Side-chain changes in a nanobody designed against a Rhizobiaceae DUF982 protein

The starting design was a 126-residue nanobody (VHH), modelled against a DUF982 domain-containing protein from Rhizobiaceae. All structures and binding outcomes here are computed predictions, with no measurements behind them.

Target: MSARPFSPVWVTLPGRPPRRVDSAFEALECLMGGWPITTHSTYRRAVQACRDAIDGFVPATKAREAFLAAARTIGATTSTKPAKHHDIAAAARASKGAFDGIVQL

Starting nanobody: EVQLQASGGGLVQAGGSLRLSCAASGRTYSIVITAWFRQAPGKEREFVTAIYGNGMPLSYTDSVKGRFTISRDNAKNTVYLEMNSLKPEDTAVYYCATAKSLLGARSLRPSSFDYWGQGTQVTVSS

This is the structural model for those sequences.
């Protein structure tokens, strides 16, 4: 089983801290874990593309593209830049709201 | 990081039913797999069933197929085990455990699971 690395993305699911995803394996773990809505066709395509990339049938970039499409469908924010230290505490932002301007969508 | 609380055990007559709950708190978004294991007196812990974080059942051990159903309530971060048609051989301490990696789905052994709940006793009398 191969991780199938790709250019990193930081994905912020609703109500969760940003998570770095830089392989088809990690993308599949996101999709199979606590993904909020699994009924969209973009979700099914992302699961399949990640599995196919891990198995060596498609390039890792196909898994990355499919994963990002699934993330957009559920309203997750994505960025190609690392989250700042303050974004790790984004779950606590209800206290201040000070961290909302740095992560690019 | 993840704390698990298993509950719902008890004493039941053969043929009866119980529902176990495994409530997760902490970094629950990191959970990829939740599994139930059980340990009868004098035996090693054995795999019973597992579910992905997305609510899709992964697997059941043969001796419980058709009698046990695993499910997940996403809103409550809680996994359930509905146990029907209980038999005396189902008597055990039941543990829930979680894994952060899909590698846990390949082996389904206790060593593949990162966090463990305290057990809940299920006793099935004849």
């Amino acid at each position: 089983m191969s991780a199938r690395p790709f250019s990193p993305v930081w994905v912020t699911l609703p109500g969760r801290p940003p998570r770095r995803v830089d392989s088809a394996f990690e993308a599949l773990e996101c999709l199979m874990g606590g993904w909020p809505i699994t009924t969209h066709s973009t979700y099914r395509r992302a699961v399949q593309a990640c599995r196919d990339a891990i198995d060596g049938f498609v390039p890792a970039t196909k898994a990355r593209e499919a994963f990002l499409a699934a993330a957009r469908t559920i309203g997750a924010t994505t960025s190609t830049k690392p989250a700042k230290h303050h974004d790790i505490a984004a779950a606590a932002r209800a206290s201040k709201g000070a961290f909302d301007g740095i992560v690019q969508l | 990081e993840v704390q698990l609380q298993a509950s719902g055990g008890g004493l039941v007559q053969a043929g009866g039913s119980l529902r176990l709950s495994c409530a997760a708190s902490g970094r629950t978004y990191s959970i990829v797999i939740t599994a139930w294991f059980r340990q009868a007196p004098g035996k090693e812990r054995e795999f019973v069933t597992a579910i992905y974080g997305n609510g899709m059942p992964l697997s059941y051990t043969d001796s419980v197929k058709g009698r046990f159903t695993i499910s997940r309530d996403n809103a409550k971060n809680t996994v359930y085990l509905e146990m029907n048609s209980l038999k005396p051989e189902d008597t055990a301490v039941y543990y829930c455990a979680t894994a952060k990696s899909l590698l846990g789905a390949r082996s389904l052994r206790p060593s593949s699971f990162d966090y463990w709940g305290q057990g809940t006793q299920v006793t099935v009398s004849s």

Residues are numbered sequentially along each chain, without an antibody numbering scheme. The nanobody sat on a largely helical patch. In CDR3, L102 lay against target F25, L28 and E29, L103 touched F25, and both S101 and the backbone of L102 hydrogen-bonded to E29. In CDR2, Y52, G53 and N54 gathered around target M32, with N54 also bonding to target G33 and Y43. In CDR1, Y29 rested on target R16 and P17. Each step was made on the best design so far, called the parent, and compared with it.

Step 1. G53→Y + M56→I + K100→I changed a glycine that shared a backbone hydrogen bond with target M32, a methionine that grazed target M32 and R51, and a lysine that grazed target E29. Predicted affinity was far lower than for the starting design, and no reliable pose emerged. A tyrosine may not fit where the two backbones come so close, but the three effects could not be separated.

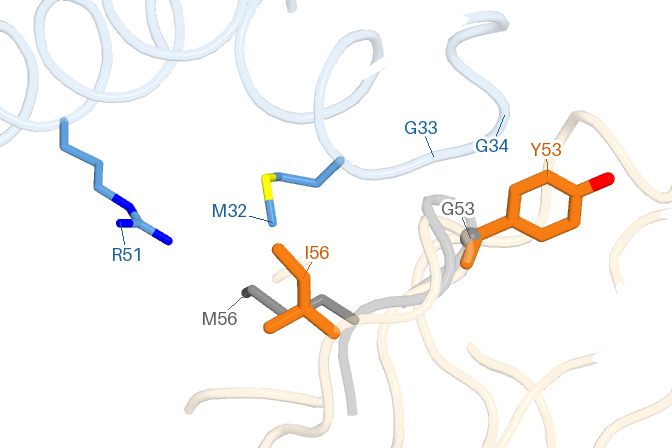
G53→Y and M56→I near target M32, G33, G34 and R51, with old side chains in gray, new ones in orange and target residues in blue. Here and below, any dashes link polar atoms that lie close in one sampled model; only those that persist from model to model count as bonds in the text.

Step 2. L103→M replaced the CDR3 leucine lying against target F25. The variant scored below the parent, and its placement was uncertain. Both side chains are hydrophobic, so the branched, less flexible shape of leucine may be what suited the aromatic ring.

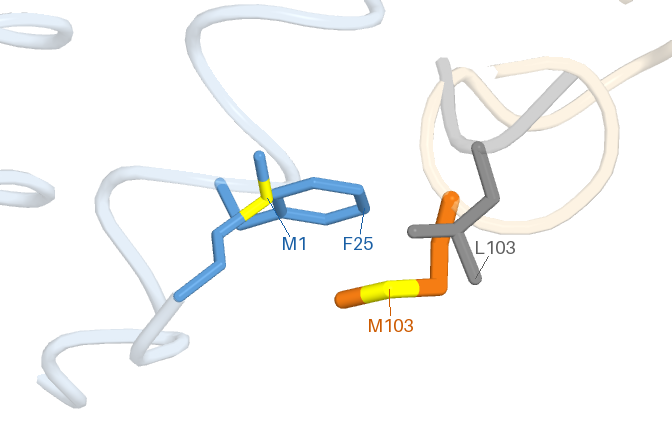
L103→M overlaid on the parent's pose, beside target M1 and F25.

Step 3. N54→K altered a CDR2 residue that leaned on target M32, made backbone hydrogen bonds with M32 and G33, and bonded to target Y43. Predicted affinity was much lower, with no dependable model of the complex. Lysine is longer, charged and unable to accept a side-chain hydrogen bond, which probably made it a poor stand-in for the compact amide.

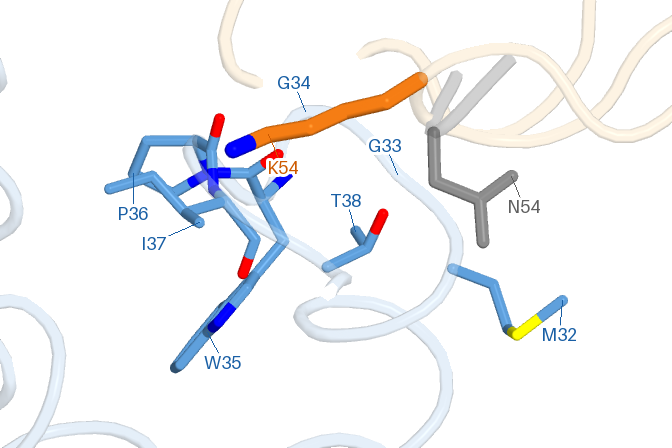
N54→K overlaid on the parent's pose, along target M32 through T38.

Step 4. S30→E + M56→E + S101→R involved all three CDRs. S30 had no stable contact, M56 only brushed target M32 and R51, and S101 hydrogen-bonded to target E29. This combination scored above the parent and replaced it. E56 formed a salt bridge with target R51 and lay against M32, while R101 bridged to target E26 and E29 and rested along E29. E30 made no lasting contact. The new charge pairs plausibly outweighed two apparent costs: R101 sat near the positive target R19, and binder N54 lost its backbone bond to target G33. No one substitution could be credited alone.

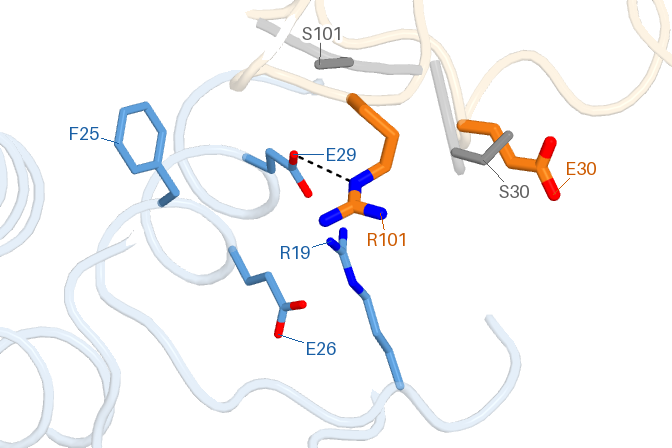
S101→R and S30→E, shown with target R19, F25, E26 and E29.

Step 5. V32→S changed a CDR1 valine that, in the new parent, pressed against target E29. The result was a far lower predicted affinity. Serine only skimmed target E29, M32 and G33, suggesting that the nonpolar bulk of valine filled a space that a small polar group could not.

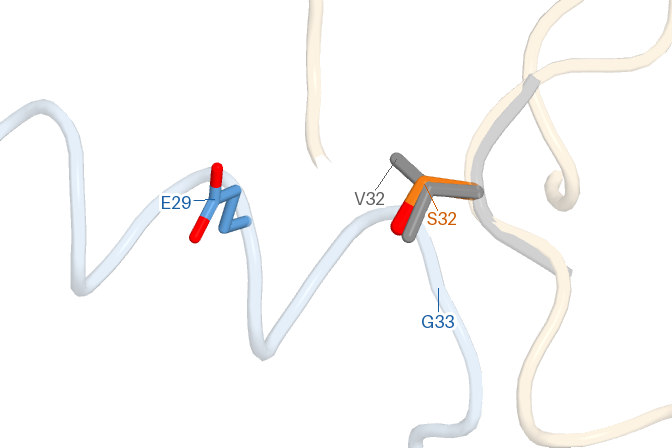
V32→S near target E29 and G33, with the parent overlaid on the variant's pose.

Step 6. Y52→I exchanged the CDR2 ring resting on target M32 for a branched aliphatic group. It scored far below the parent and could not be placed with confidence. Methionine often sits favorably against aromatic faces, so hydrophobic character alone was probably not enough here.

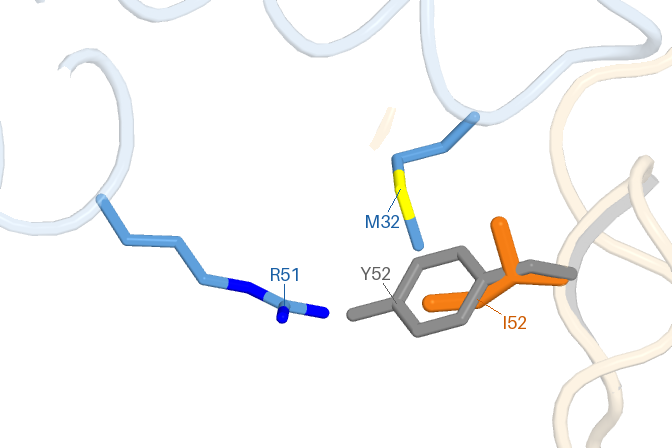
Y52→I overlaid on the parent's pose, beside target M32 and R51.

Step 7. R101→N replaced the CDR3 arginine that paired with target E26 and E29 and lay close to target R19. Predicted affinity came out much lower. The nanobody shifted, and asparagine made only glancing contact with E29. Losing the salt bridges likely cost more than was gained by relieving repulsion from R19.

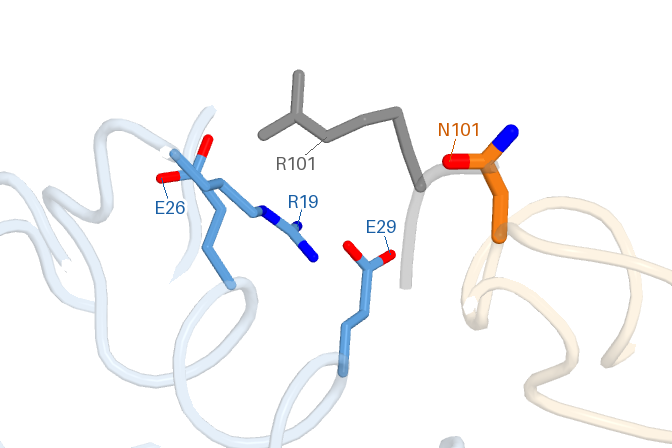
R101→N with target R19, E26 and E29.

Step 8. Y29→L substituted the CDR1 tyrosine lying over target R16 and P17. This variant scored far below the parent, and its binding geometry was unresolved. A flat ring can stack against both arginine and proline, and leucine presumably offered no equivalent surface.

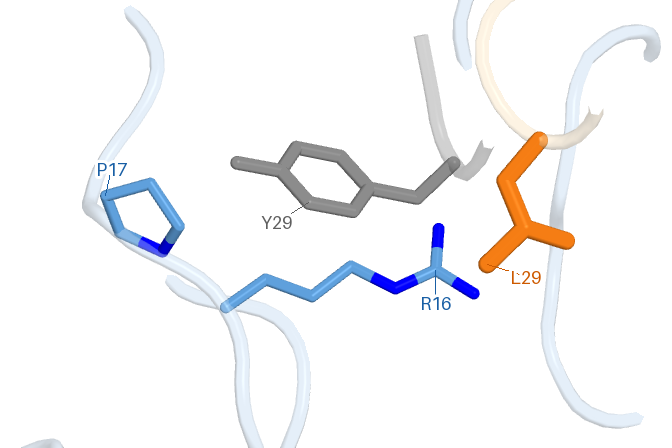
Y29→L beside target R16 and P17.

Step 9. V32→I added one carbon to the binder valine that contacted target E29. Predicted affinity was lower. Isoleucine still lay against E29, but the pose moved. Taken with the serine variant, this suggested a space sized for valine, where extra bulk was less costly than a small polar side chain.

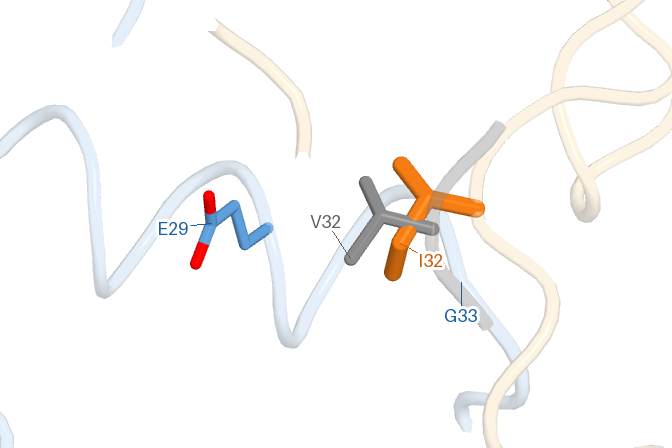
V32→I beside target E29 and G33.

Step 10. Y52→K put a flexible, charged chain in place of the binder tyrosine against target M32. The design scored far below the parent and gave no trustworthy pose. Neither isoleucine nor lysine could stand in for tyrosine, which strengthened the inference that the ring mattered. Positive charge may also have been unwelcome near target R51.

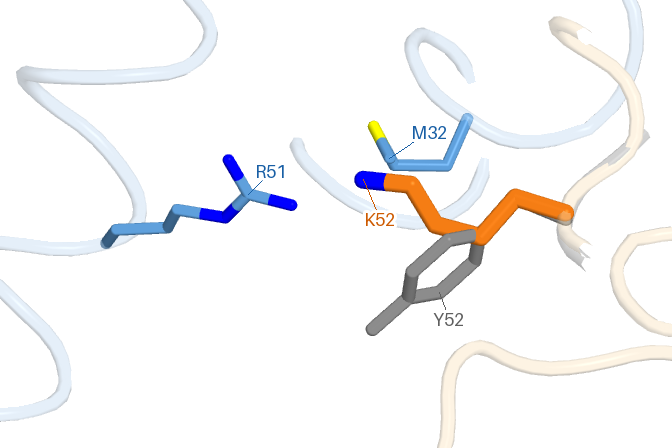
Y52→K overlaid on the parent's pose, near target M32 and R51.

Step 11. I31→D introduced an acid at a CDR1 position in light contact with target G33. Its predicted affinity was lower than the parent's. Aspartate brushed target G33 and G34, while binder R101 stopped lying against target E29. The cost may have been indirect, since the contacts at position 31 explained little.

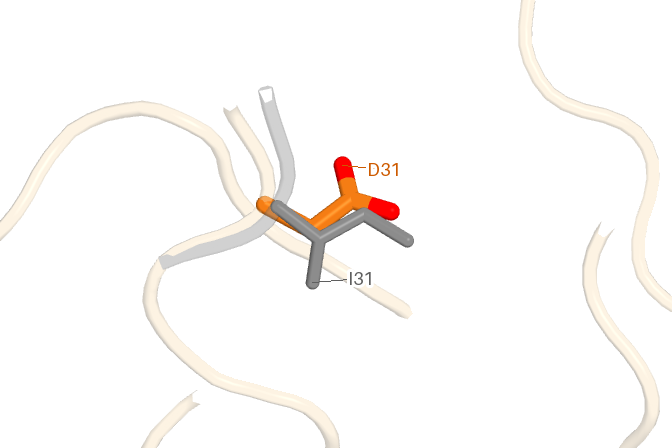
I31→D on the nanobody, with no target residue close enough to draw.

Step 12. L102→W enlarged the CDR3 leucine nestled among target F25, L28 and E29, whose backbone also bonded to E29. Predicted affinity was far lower, and the complex could not be modelled reliably. The indole was probably too large for this spot on the helical surface.

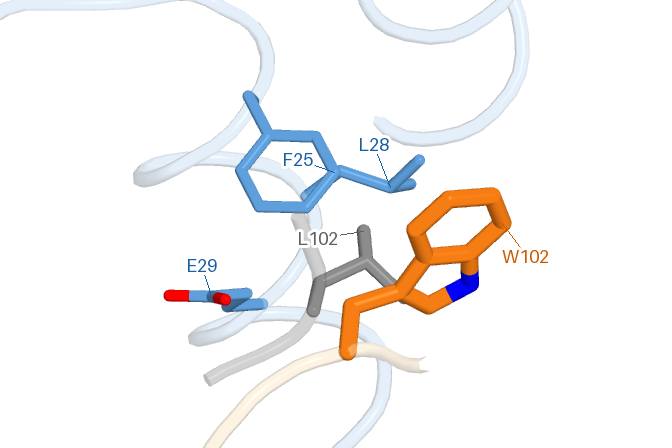
L102→W with target F25, L28 and E29.

Step 13. I31→P + E56→F + L103→I changed three binder residues: I31 grazed target G33, E56 paired with target R51 and touched M32, and L103 lay on target F25. Together they scored far below the parent, with no well-defined pose. Proline could have distorted CDR1, phenylalanine could not form the salt bridge, and isoleucine branched at a different carbon. Any of these might have contributed.

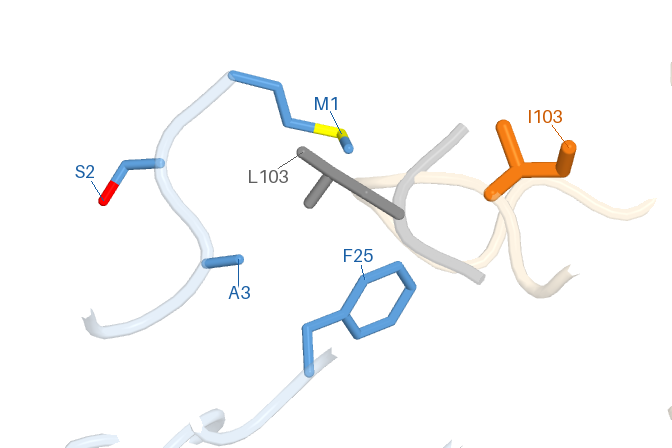
L103→I near target M1, S2, A3 and F25.

Step 14. S107→N changed a CDR3 serine that had no persistent contact with the target. Predicted affinity was higher, and the variant became the parent. Asparagine made no stable contact either, but the pose shifted, so that binder L102 gained contact with target M32 while L103 lost its hold on target F25. An effect on loop shape was possible, though the contacts did not explain the gain.

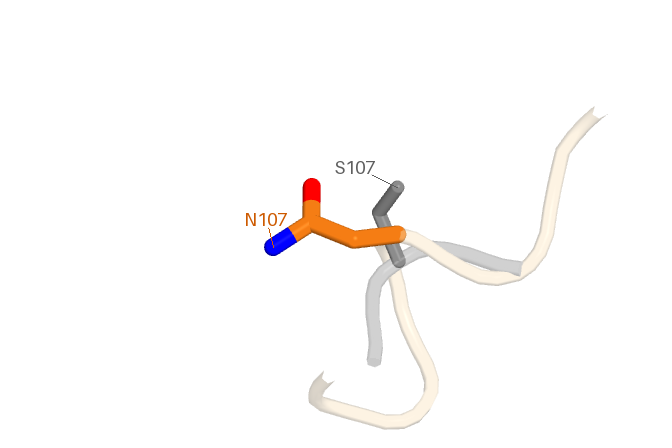
S107→N with the parent overlaid on the variant's pose and no target residue near enough to draw.

Step 15. Y29→R + N54→T + L102→R altered a contact in each CDR. Y29 rested on target R16 and P17, N54 engaged target M32 and Y43, and L102 touched target F25, L28, E29 and M32. The variant scored far below the parent, and its position was uncertain. Plausible causes included like charges meeting at target R16, loss of the Y43 bond, and a charge placed on a mostly hydrophobic patch, but none was isolated.

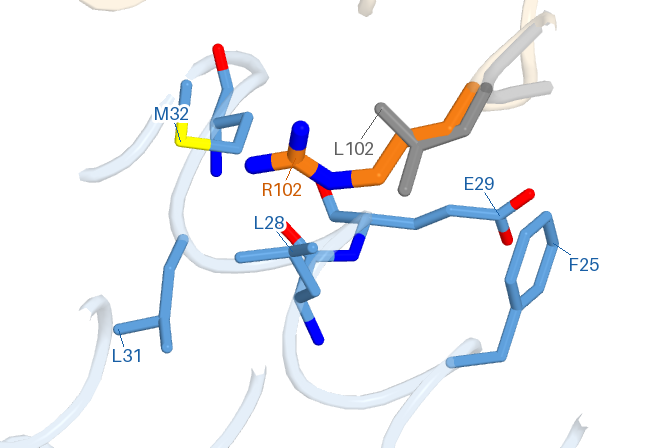
L102→R overlaid on the parent's pose, among target F25, L28, E29, L31 and M32.

Step 16. R101→Q replaced the binder arginine, which at this stage lay along target E29 and formed a salt bridge with it, still near target R19. Predicted affinity was much lower. Glutamine scarcely reached E29, just like the shorter asparagine. With both neutral amides faring poorly, positive charge on a long side chain seemed the likely requirement.

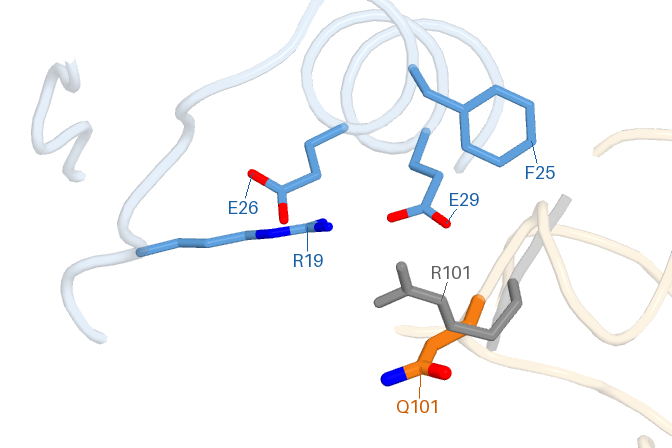
R101→Q with target R19, F25, E26 and E29.

Step 17. G53→I + E56→D + L102→V changed the glycine bonded to the backbone of target M32, the glutamate paired with target R51, and the leucine on target F25, L28, E29 and M32. This design scored far below the parent and adopted a different pose. I53 touched M32 without the backbone bond, D56 bridged to target R44 and R51, and V102 kept the leucine's contacts except M32. Losing the close backbone approach may have mattered, though the substitutions were not tested separately. Reasonable-looking contacts were evidently no guarantee of a favorable prediction.

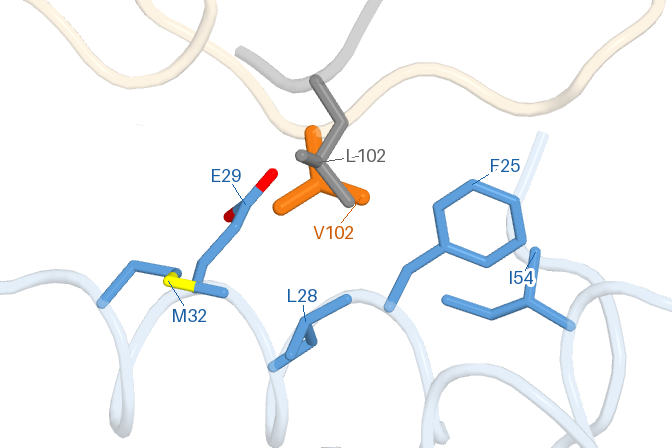
L102→V among target F25, L28, E29, M32 and I54.

Step 18. G104→A added a methyl group at a CDR3 position with no stable target contact. It scored above the parent and was kept. Alanine itself made no lasting contact, but binder V32 regained target E29, L103 regained target F25, and R106 settled against target M1, while L102 let go of target M32. Alanine restricts the backbone more than glycine, so it may have steadied CDR3 in a useful shape.

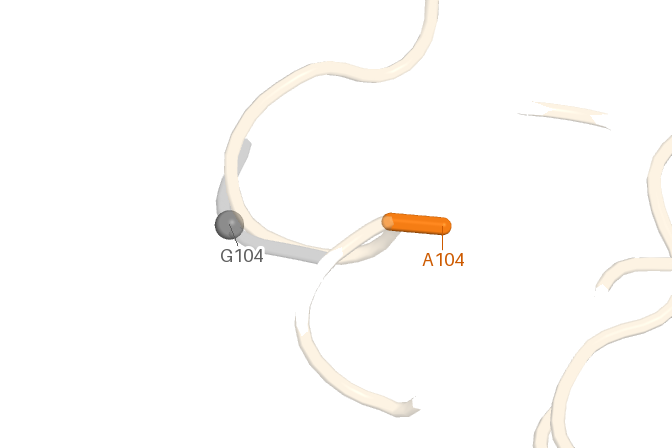
G104→A with the parent overlaid on the variant's pose and no target residue within drawing range.

The best design overall came from step 18 and carried S30→E + M56→E + S101→R + G104→A + S107→N. Its predicted affinity was far higher than that of the starting design, and its interface was modelled with confidence.

Final nanobody: EVQLQASGGGLVQAGGSLRLSCAASGRTYEIVITAWFRQAPGKEREFVTAIYGNGEPLSYTDSVKGRFTISRDNAKNTVYLEMNSLKPEDTAVYYCATAKRLLAARNLRPSSFDYWGQGTQVTVSS

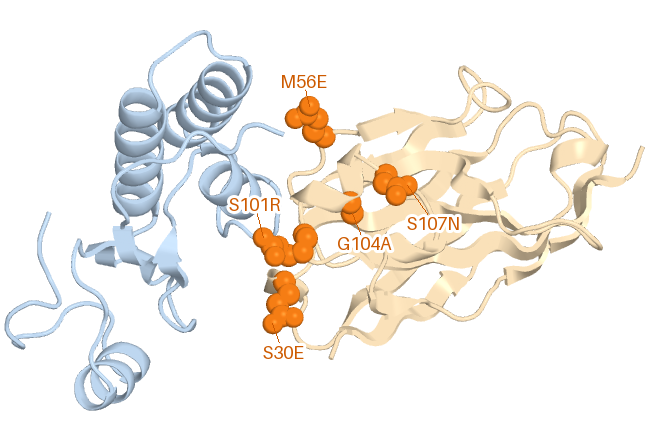
The whole final complex, with the target in pale blue, the nanobody in pale orange and side chains that differ from the start as orange spheres.

Against this target, the predictions favored a close fit around F25, L28 and M32, flanked by complementary charges. On the binder, that meant leucines at 102 and 103, valine at 32, and aromatic rings at 52 for target M32 and at 29 for target R16. Binder G53 and N54 supplied backbone hydrogen bonds to M32, with N54 also reaching target Y43, and R106 ended up against target M1 and F25. Arginine at 101, facing target E29, was the best-supported charge. Glutamate at 56 suited target R51, although that position, like 53, was only ever changed alongside others.

The predictions disfavored removing either ring, neutralizing 101, putting lysine at 54 or aspartate at 31, enlarging 102, and even modest changes of shape at 32 and 103. They favored keeping those contacts intact together with A104 and N107, small CDR3 changes that made no steady target contact and may have helped by positioning the residues that did.